Q: What surface does this nanobody cover on its target, the ribosome maturation factor RimP from Spirochaetota?

Target: MNNPAVKEQVLEIVQEVARDQGYMIYEAKMLPRGPNTRIIIKLDSLKSISLSDCEAFTKEFTVRLDASGVLPNYSTEVSSPGINREVRSIDEFRRFQGSPVKAVFHEEQGAHIFFKGRIDSVEGDTIILKDEREALAVEFRAIKSAHLEF

Starting nanobody: QVQLQESGGGLVQAGGSLRLSCAASGRTSKKMPFGWFRQAPGKEREFVAAVLGSGGSTYYADSVKGRFTISRDNAKNTVFLQMNSLKPEDTAVYYCAGARPVVRLSSSSYYQYWGKGTQVTVSS

Predicted starting complex, target first:
Amino acid sequence: MNNPAVKEQVLEIVQEVARDQGYMIYEAKMLPRGPNTRIIIKLDSLKSISLSDCEAFTKEFTVRLDASGVLPNYSTEVSSPGINREVRSIDEFRRFQGSPVKAVFHEEQGAHIFFKGRIDSVEGDTIILKDEREALAVEFRAIKSAHLEF
Amino acid sequence: QVQLQESGGGLVQAGGSLRLSCAASGRTSKKMPFGWFRQAPGKEREFVAAVLGSGGSTYYADSVKGRFTISRDNAKNTVFLQMNSLKPEDTAVYYCAGARPVVRLSSSSYYQYWGKGTQVTVSS
Repeated sequence: MNNPAVKEQVLEIVQEVARDQGYMIYEAKMLPRGPNTRIIIKLDSLKSISLSDCEAFTKEFTVRLDASGVLPNYSTEVSSPGINREVRSIDEFRRFQGSPVKAVFHEEQGAHIFFKGRIDSVEGDTIILKDEREALAVEFRAIKSAHLEF
Repeated sequence: QVQLQESGGGLVQAGGSLRLSCAASGRTSKKMPFGWFRQAPGKEREFVAAVLGSGGSTYYADSVKGRFTISRDNAKNTVFLQMNSLKPEDTAVYYCAGARPVVRLSSSSYYQYWGKGTQVTVSS
């Protein structure tokens, strides 16, 4: 049983711990589970996130959440989407500017275009990618898939 | 299905200015990048400038940066190249080009649509 005020307070604590430990939040949600609330947090970072990093996040989050008193019964699951995560939206392309990426473009003209390089910038719906030679301008809707590649 | 027509070329003395226009018609889009390329006699076609869709980001070859300005008017489906401080080495046929949805901005082989070109001659 989660009202909007409680959810907002819990998510604020998630964001505080993330900022303090140098993470962004890939996903955070609260699910009712009988008398308990299941809190699912996926951390995001340009660096690898280890199991011990997730454990350290969990410990600090639990301390702050318990101190707040807003949620008497809960369980947590803290994980990461992995190092070669999919880039799923224009906002994620903007967030990960500068990162190495591999991308596949739609093959409307027969040949399948594969790109490996870096995310340079985002303008509206256009993604600018760069390799060692030059810039490539791609409409977001033309991207079939893209993954960070470290 | 996109037709491009350049205008505004001519003869100008070094240090002068010209403004090229490129009228686009057919199945255009405000998201479509446009570029200007030029080709001097006996030389390969080279990149001059590109402008992205409605956001308007611009890209320039080093040889024209600071002297040339590319712009677009989406309401009129027109792309412009303002050329200032012209030099004899700017003498060439200038081509307007367009492509979508994937284009290497400085590579002519990625552009699908081309105008017929307009001659620019810069005398000393």

A: It covers strands and nearby loops that mix acidic and hydrophobic side chains. Every structure and outcome here reflects a computed view of the interface, not a laboratory measurement. Numbering is sequential along each chain, not an antibody scheme, and residues are the binder's unless marked as the target's.

Q: In the first round, does changing K to I at position 31 and Y to E at position 59 weaken binding?

A: Yes, it is predicted to. K31 in CDR1 gives up a salt bridge with target D125, while Y59 in CDR2 only grazed target I128. No reliable pose emerges to explain more.

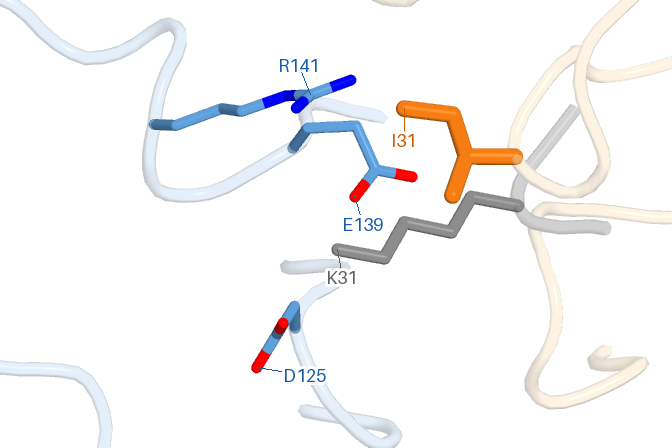
K to I at position 31, with the old side chain gray, the new one orange, and target D125, E139 and R141 blue. The close-ups each come from a single predicted structure, whose polar contacts are dashed; the text goes by what most predictions agree on, which may be fewer bonds.

Q: Do G to Q at position 56, V to P at position 102 and R to L at position 104 reduce affinity?

A: No, predicted affinity rises greatly, making this the running best. In CDR3, P102 rests on target Q109, whereas valine met target F105, L136 and V138. L104 still packs against target E134 and L136, without arginine's salt bridge to target D131. Q56 stays marginal, but the pose shifts and S54 gains hydrogen bonds to target E123. No single change can take the credit.

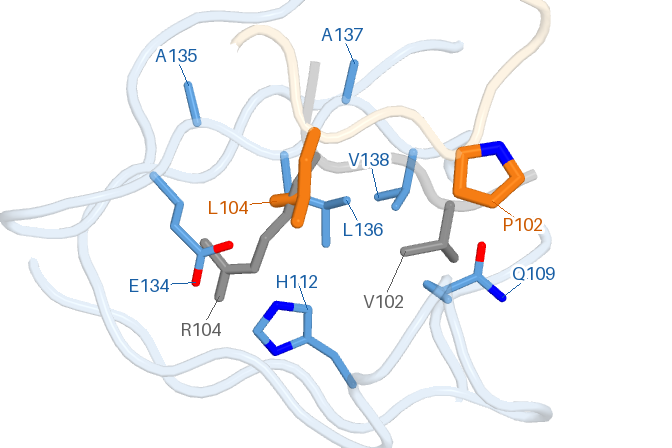
R to L at position 104 and V to P at position 102, with target Q109, E134, L136 and V138.

Q: How would you classify the effect of G to Y at position 53 with Y to T at position 110?

A: Predicted binding increases, and both carry forward. Y53 keeps glycine's backbone hydrogen bond to target E123. T110 leaves target G110, which L104 now touches, perhaps because the smaller threonine makes room.

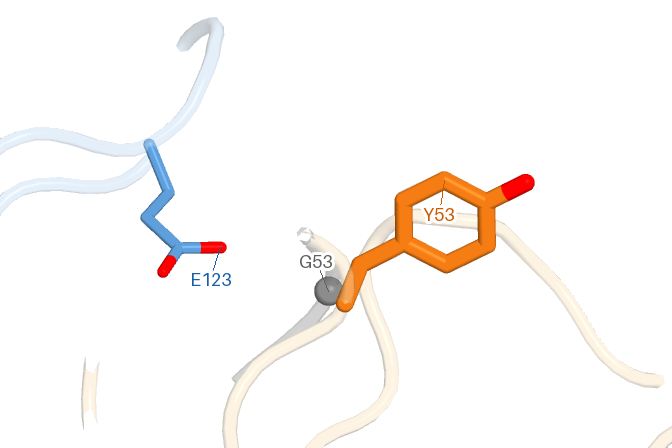
G to Y at position 53, with target E123.

Q: What happens with S to I at position 54, S to T at position 57 and L to R at position 104?

A: Modelled binding drops sharply. I54, lacking a hydroxyl, lets go of target E123, and T57 loses the hydrogen bond to target S121. R104 forms a salt bridge with target E134 but leaves target G110 and L136.

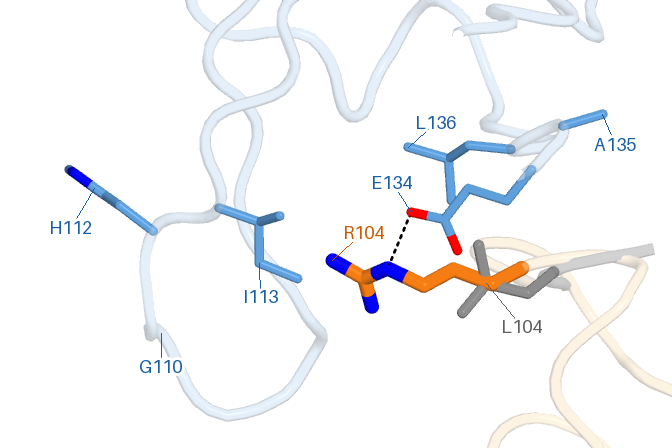
L to R at position 104, with target G110, E134 and L136.

Q: Were the binder to carry L to E at position 52 and L to F at position 104, how would it fare?

A: Likely far worse than the running best. L52 lay against target E123 and I128; glutamate puts a like charge beside that acid, and several CDR2 backbone bonds to it disappear. F104 still packs, reaching target F115, so repulsion seems the likelier cause.

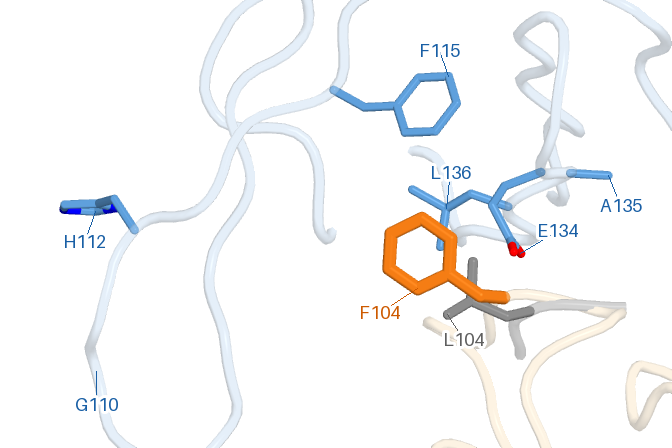
L to F at position 104, with target F115, E134 and L136.

Q: Do just S to T at position 57 and L to R at position 104 weaken binding?

A: Yes, in the prediction. T57 again loses target S121, and R104 trades hydrophobic packing for a salt bridge with target E134. The drop is milder than in round four, suggesting that I54 added harm there.

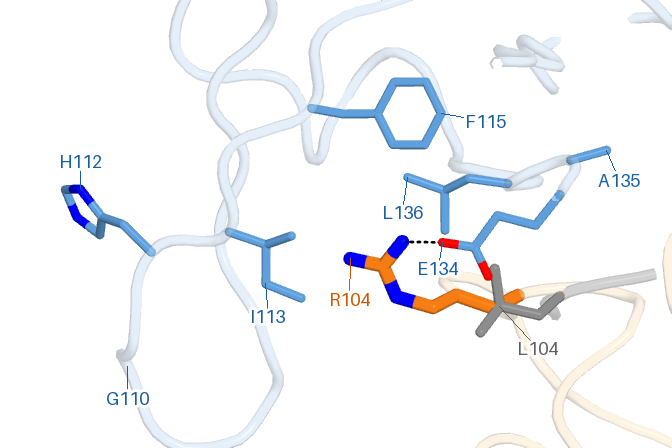
L to R at position 104, with target G110, F115, E134 and L136.

Q: Do K to S at position 31 and L to A at position 105 reduce affinity?

A: Yes, computed affinity falls. S31 touches target E123, replacing lysine's salt bridge, which in the running best is with target E139. A105 keeps the backbone bond to target A135, but the pose shifts, and Y53 and S57 lose theirs to target E123.

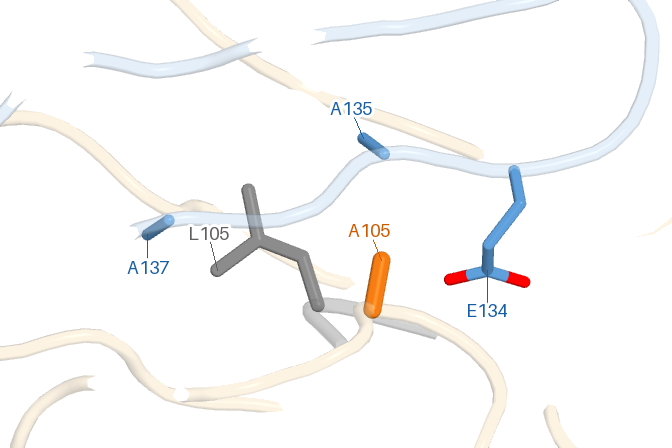
L to A at position 105, with target E134, A135 and A137.

Q: Classify the effect of Q to A at position 56, S to H at position 57 and P to L at position 102.

A: Predicted binding is greatly decreased. The changes remove S57's hydroxyl, which bonded to target S121 and E123, and the proline against target Q109. With the new pose uncertain, the cause stays open.

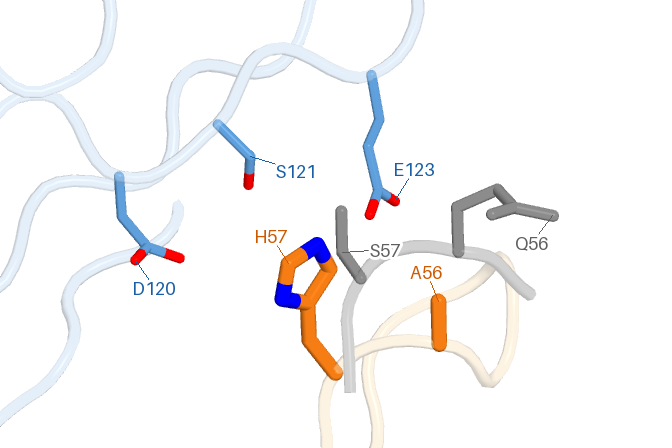
S to H at position 57 and Q to A at position 56, with target D120, S121 and E123.

Q: Suppose we change K to H at position 31 and V to L at position 103. What happens?

A: Binding is expected to decrease. H31 loses the salt bridge to target E139. L103 keeps its backbone pairing with target A137 and adds packing there, but its neighbours P102 and L104 slip off target Q109 and G110.

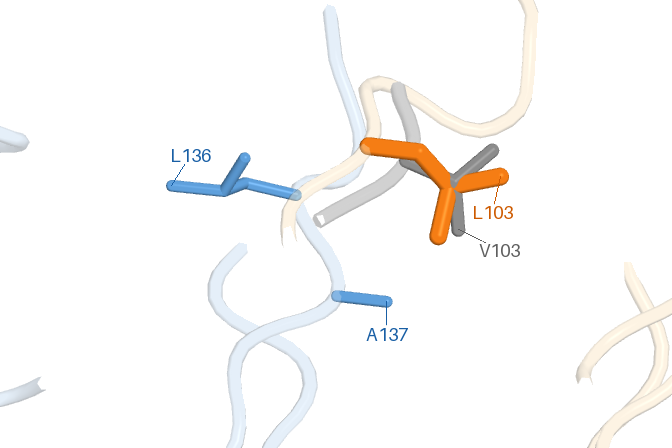
V to L at position 103, with target L136 and A137.

Q: How would the binder fare with L to R at position 52, S to N at position 57 and S to W at position 106?

A: Likely far worse. L52 and S57 both engaged target E123, while S106 only brushed target R133. The larger replacements may not fit, but there is no dependable pose to confirm that.

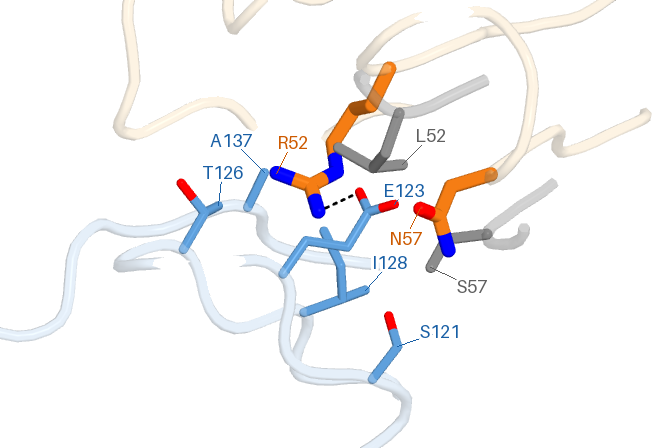
L to R at position 52 and S to N at position 57, with target S121, E123 and I128.

Q: Do Y to R at position 53 and S to Q at position 106 weaken binding?

A: Yes, as modelled. R53 keeps the backbone bond to target E123 without adding a salt bridge. Q106 gains contacts with target E134 and A135, but CDR3 loses target Q109 and G110, which may outweigh them.

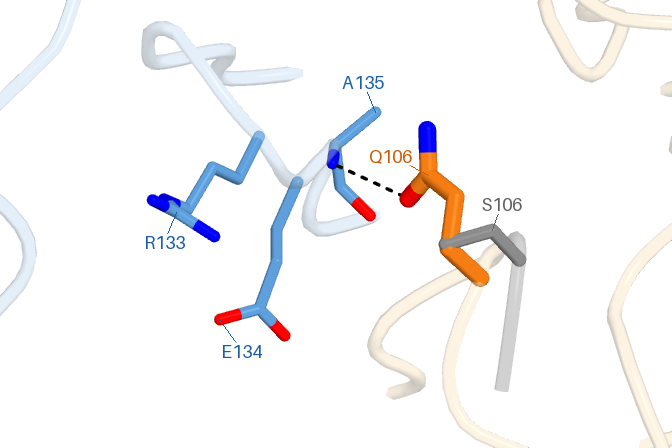
S to Q at position 106, with target R133, E134 and A135.

Q: Do Y to V at position 53 and S to K at position 57 reduce affinity?

A: Yes, predicted affinity drops. V53 preserves the backbone bond. K57 reaches target D120 for a salt bridge but gives up serine's hydrogen bonds, and Y59 loses target S121 and I128. Charge pairing seems a poor substitute here.

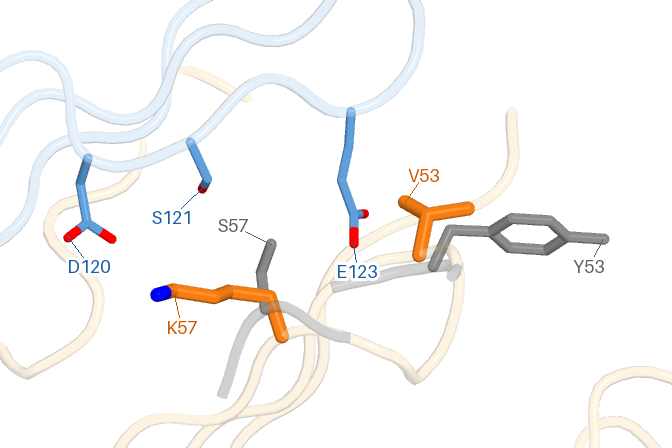
S to K at position 57 and Y to V at position 53, with target D120, S121 and E123.

Q: How would you classify K to N at position 31 with S to T at position 57?

A: Computed binding increases, giving a new running best. N31 replaces the salt bridge to target E139 with a hydrogen bond, and T57 retains only a hydrogen bond to target E123. These contacts don't explain the gain, though the result hints that R104 was the liability in round six.

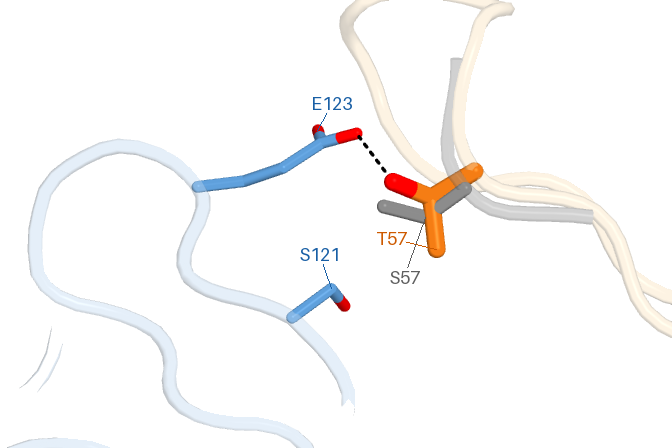
S to T at position 57, with target S121 and E123.

Q: What happens on introducing S to F at position 54 and Y to E at position 59?

A: Predicted binding falls steeply. F54 cannot make serine's side-chain bond to target E123. Y59 hydrogen-bonded to target D120 and covered target I128; E59 loses both and probably repels that aspartate, despite a salt bridge with target K130.

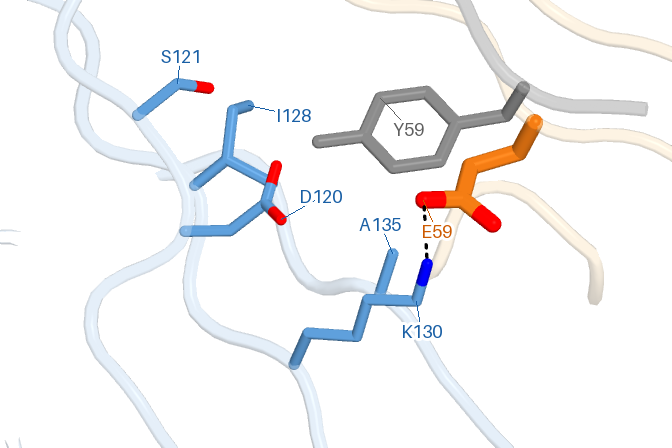
Y to E at position 59, with target D120, I128, K130 and A135.

Q: Were it to carry S to P at position 54 and S to F at position 106, how would it compare?

A: Likely worse than the running best. F106 adds packing on target K130, R133, E134 and A135, where serine had no stable contact. But P54 has neither hydroxyl nor backbone NH, and its lost bonds to target E123 plausibly cost more.

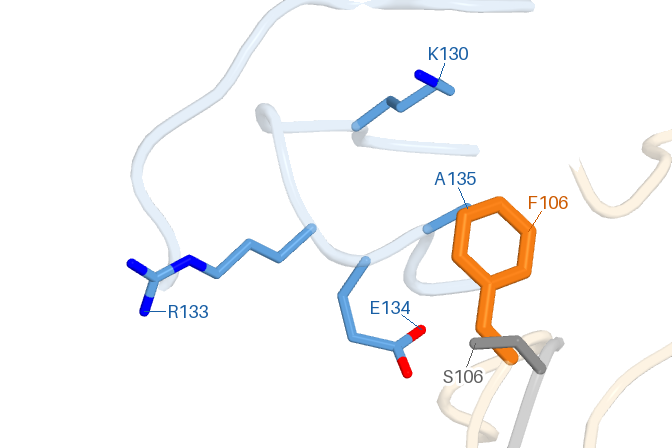
S to F at position 106, with target K130, R133, E134 and A135.

Q: Do S to P at position 54, G to R at position 55 and L to F at position 105 weaken binding?

A: Yes, severely, by prediction. P54 again forfeits the bonds to target E123, which R55 hardly reaches. F105 keeps its backbone pairing but packs against target A135 and A137 instead of target I128.

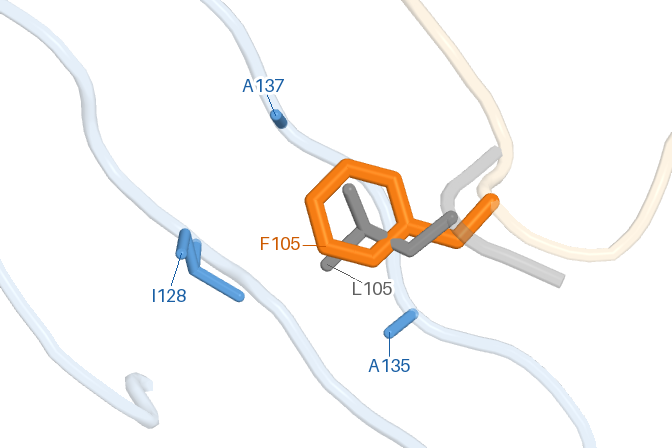
L to F at position 105, with target I128, A135 and A137.

Q: Do Y to R at position 59 and P to V at position 102 reduce affinity?

A: Yes, expected affinity is far lower. Despite its charge, R59 leaves target D120, along with target I128, and bonds to the backbone of target R133. V102 returns from target Q109 to target L136 and V138, while N31 loses target E139. Either change could be responsible.

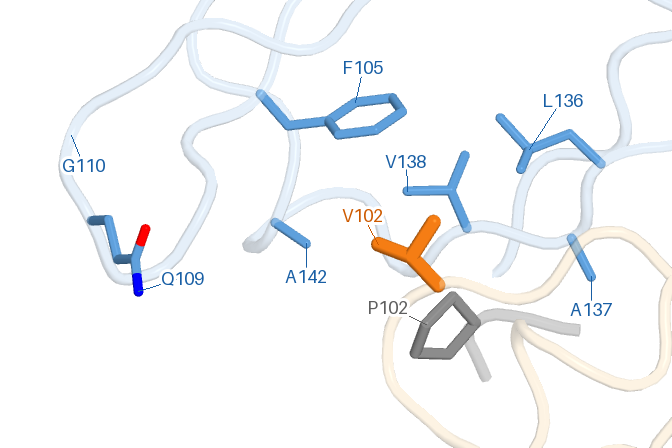
P to V at position 102, with target Q109, L136 and V138.

Q: Classify L to F at position 52, S to A at position 54 and L to R at position 104.

A: Modelled binding is greatly decreased. F52 moves from target E123 and I128 to target A137, and A54 loses serine's hydrogen bonds. R104 again gives up target G110 and L136 for a salt bridge with target E134.

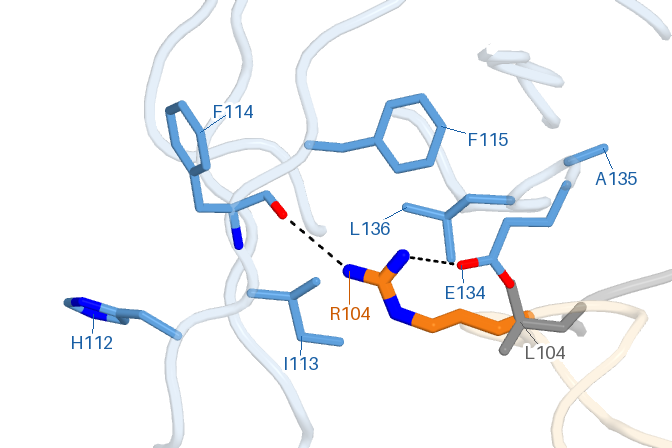
L to R at position 104, with target H112, E134 and L136.

Q: Which design is best overall?

A: Round thirteen's, with a confidently modelled interface and far better predicted binding than the start. It carries N31, Y53, Q56, T57, P102, L104 and T110.

Its sequence: QVQLQESGGGLVQAGGSLRLSCAASGRTSKNMPFGWFRQAPGKEREFVAAVLYSGQTTYYADSVKGRFTISRDNAKNTVFLQMNSLKPEDTAVYYCAGARPPVLLSSSSTYQYWGKGTQVTVSS

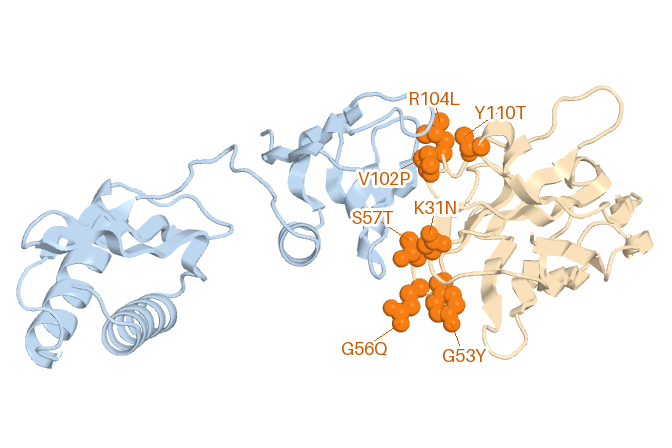
The whole final complex, with the target pale blue, the binder pale orange and side chains that differ from the start as orange spheres.

Q: What does this target want from a binder?

A: Changes came in groups, so individual preferences are inferences. The predictions favor a CDR2 that surrounds target E123 with hydrogen bonds, from the backbone at 53 and 54 and small hydroxyl side chains at 54 and 57. Leucine at 52 and tyrosine at 59 cover target I128, with the tyrosine also bonding to target D120. Asparagine at 31 suits target E139.

In CDR3, they favor backbone pairing of V103 and L105 with target A137 and A135, proline at 102 against target Q109, and leucine at 104 across target G110, E134 and L136.

They disfavor acids at 52 or 59, replacing serine at 54, and larger residues at 106. Though the surface is acidic, designs that trade hydrogen bonds at 57 or packing at 104 for a salt bridge are predicted to bind worse.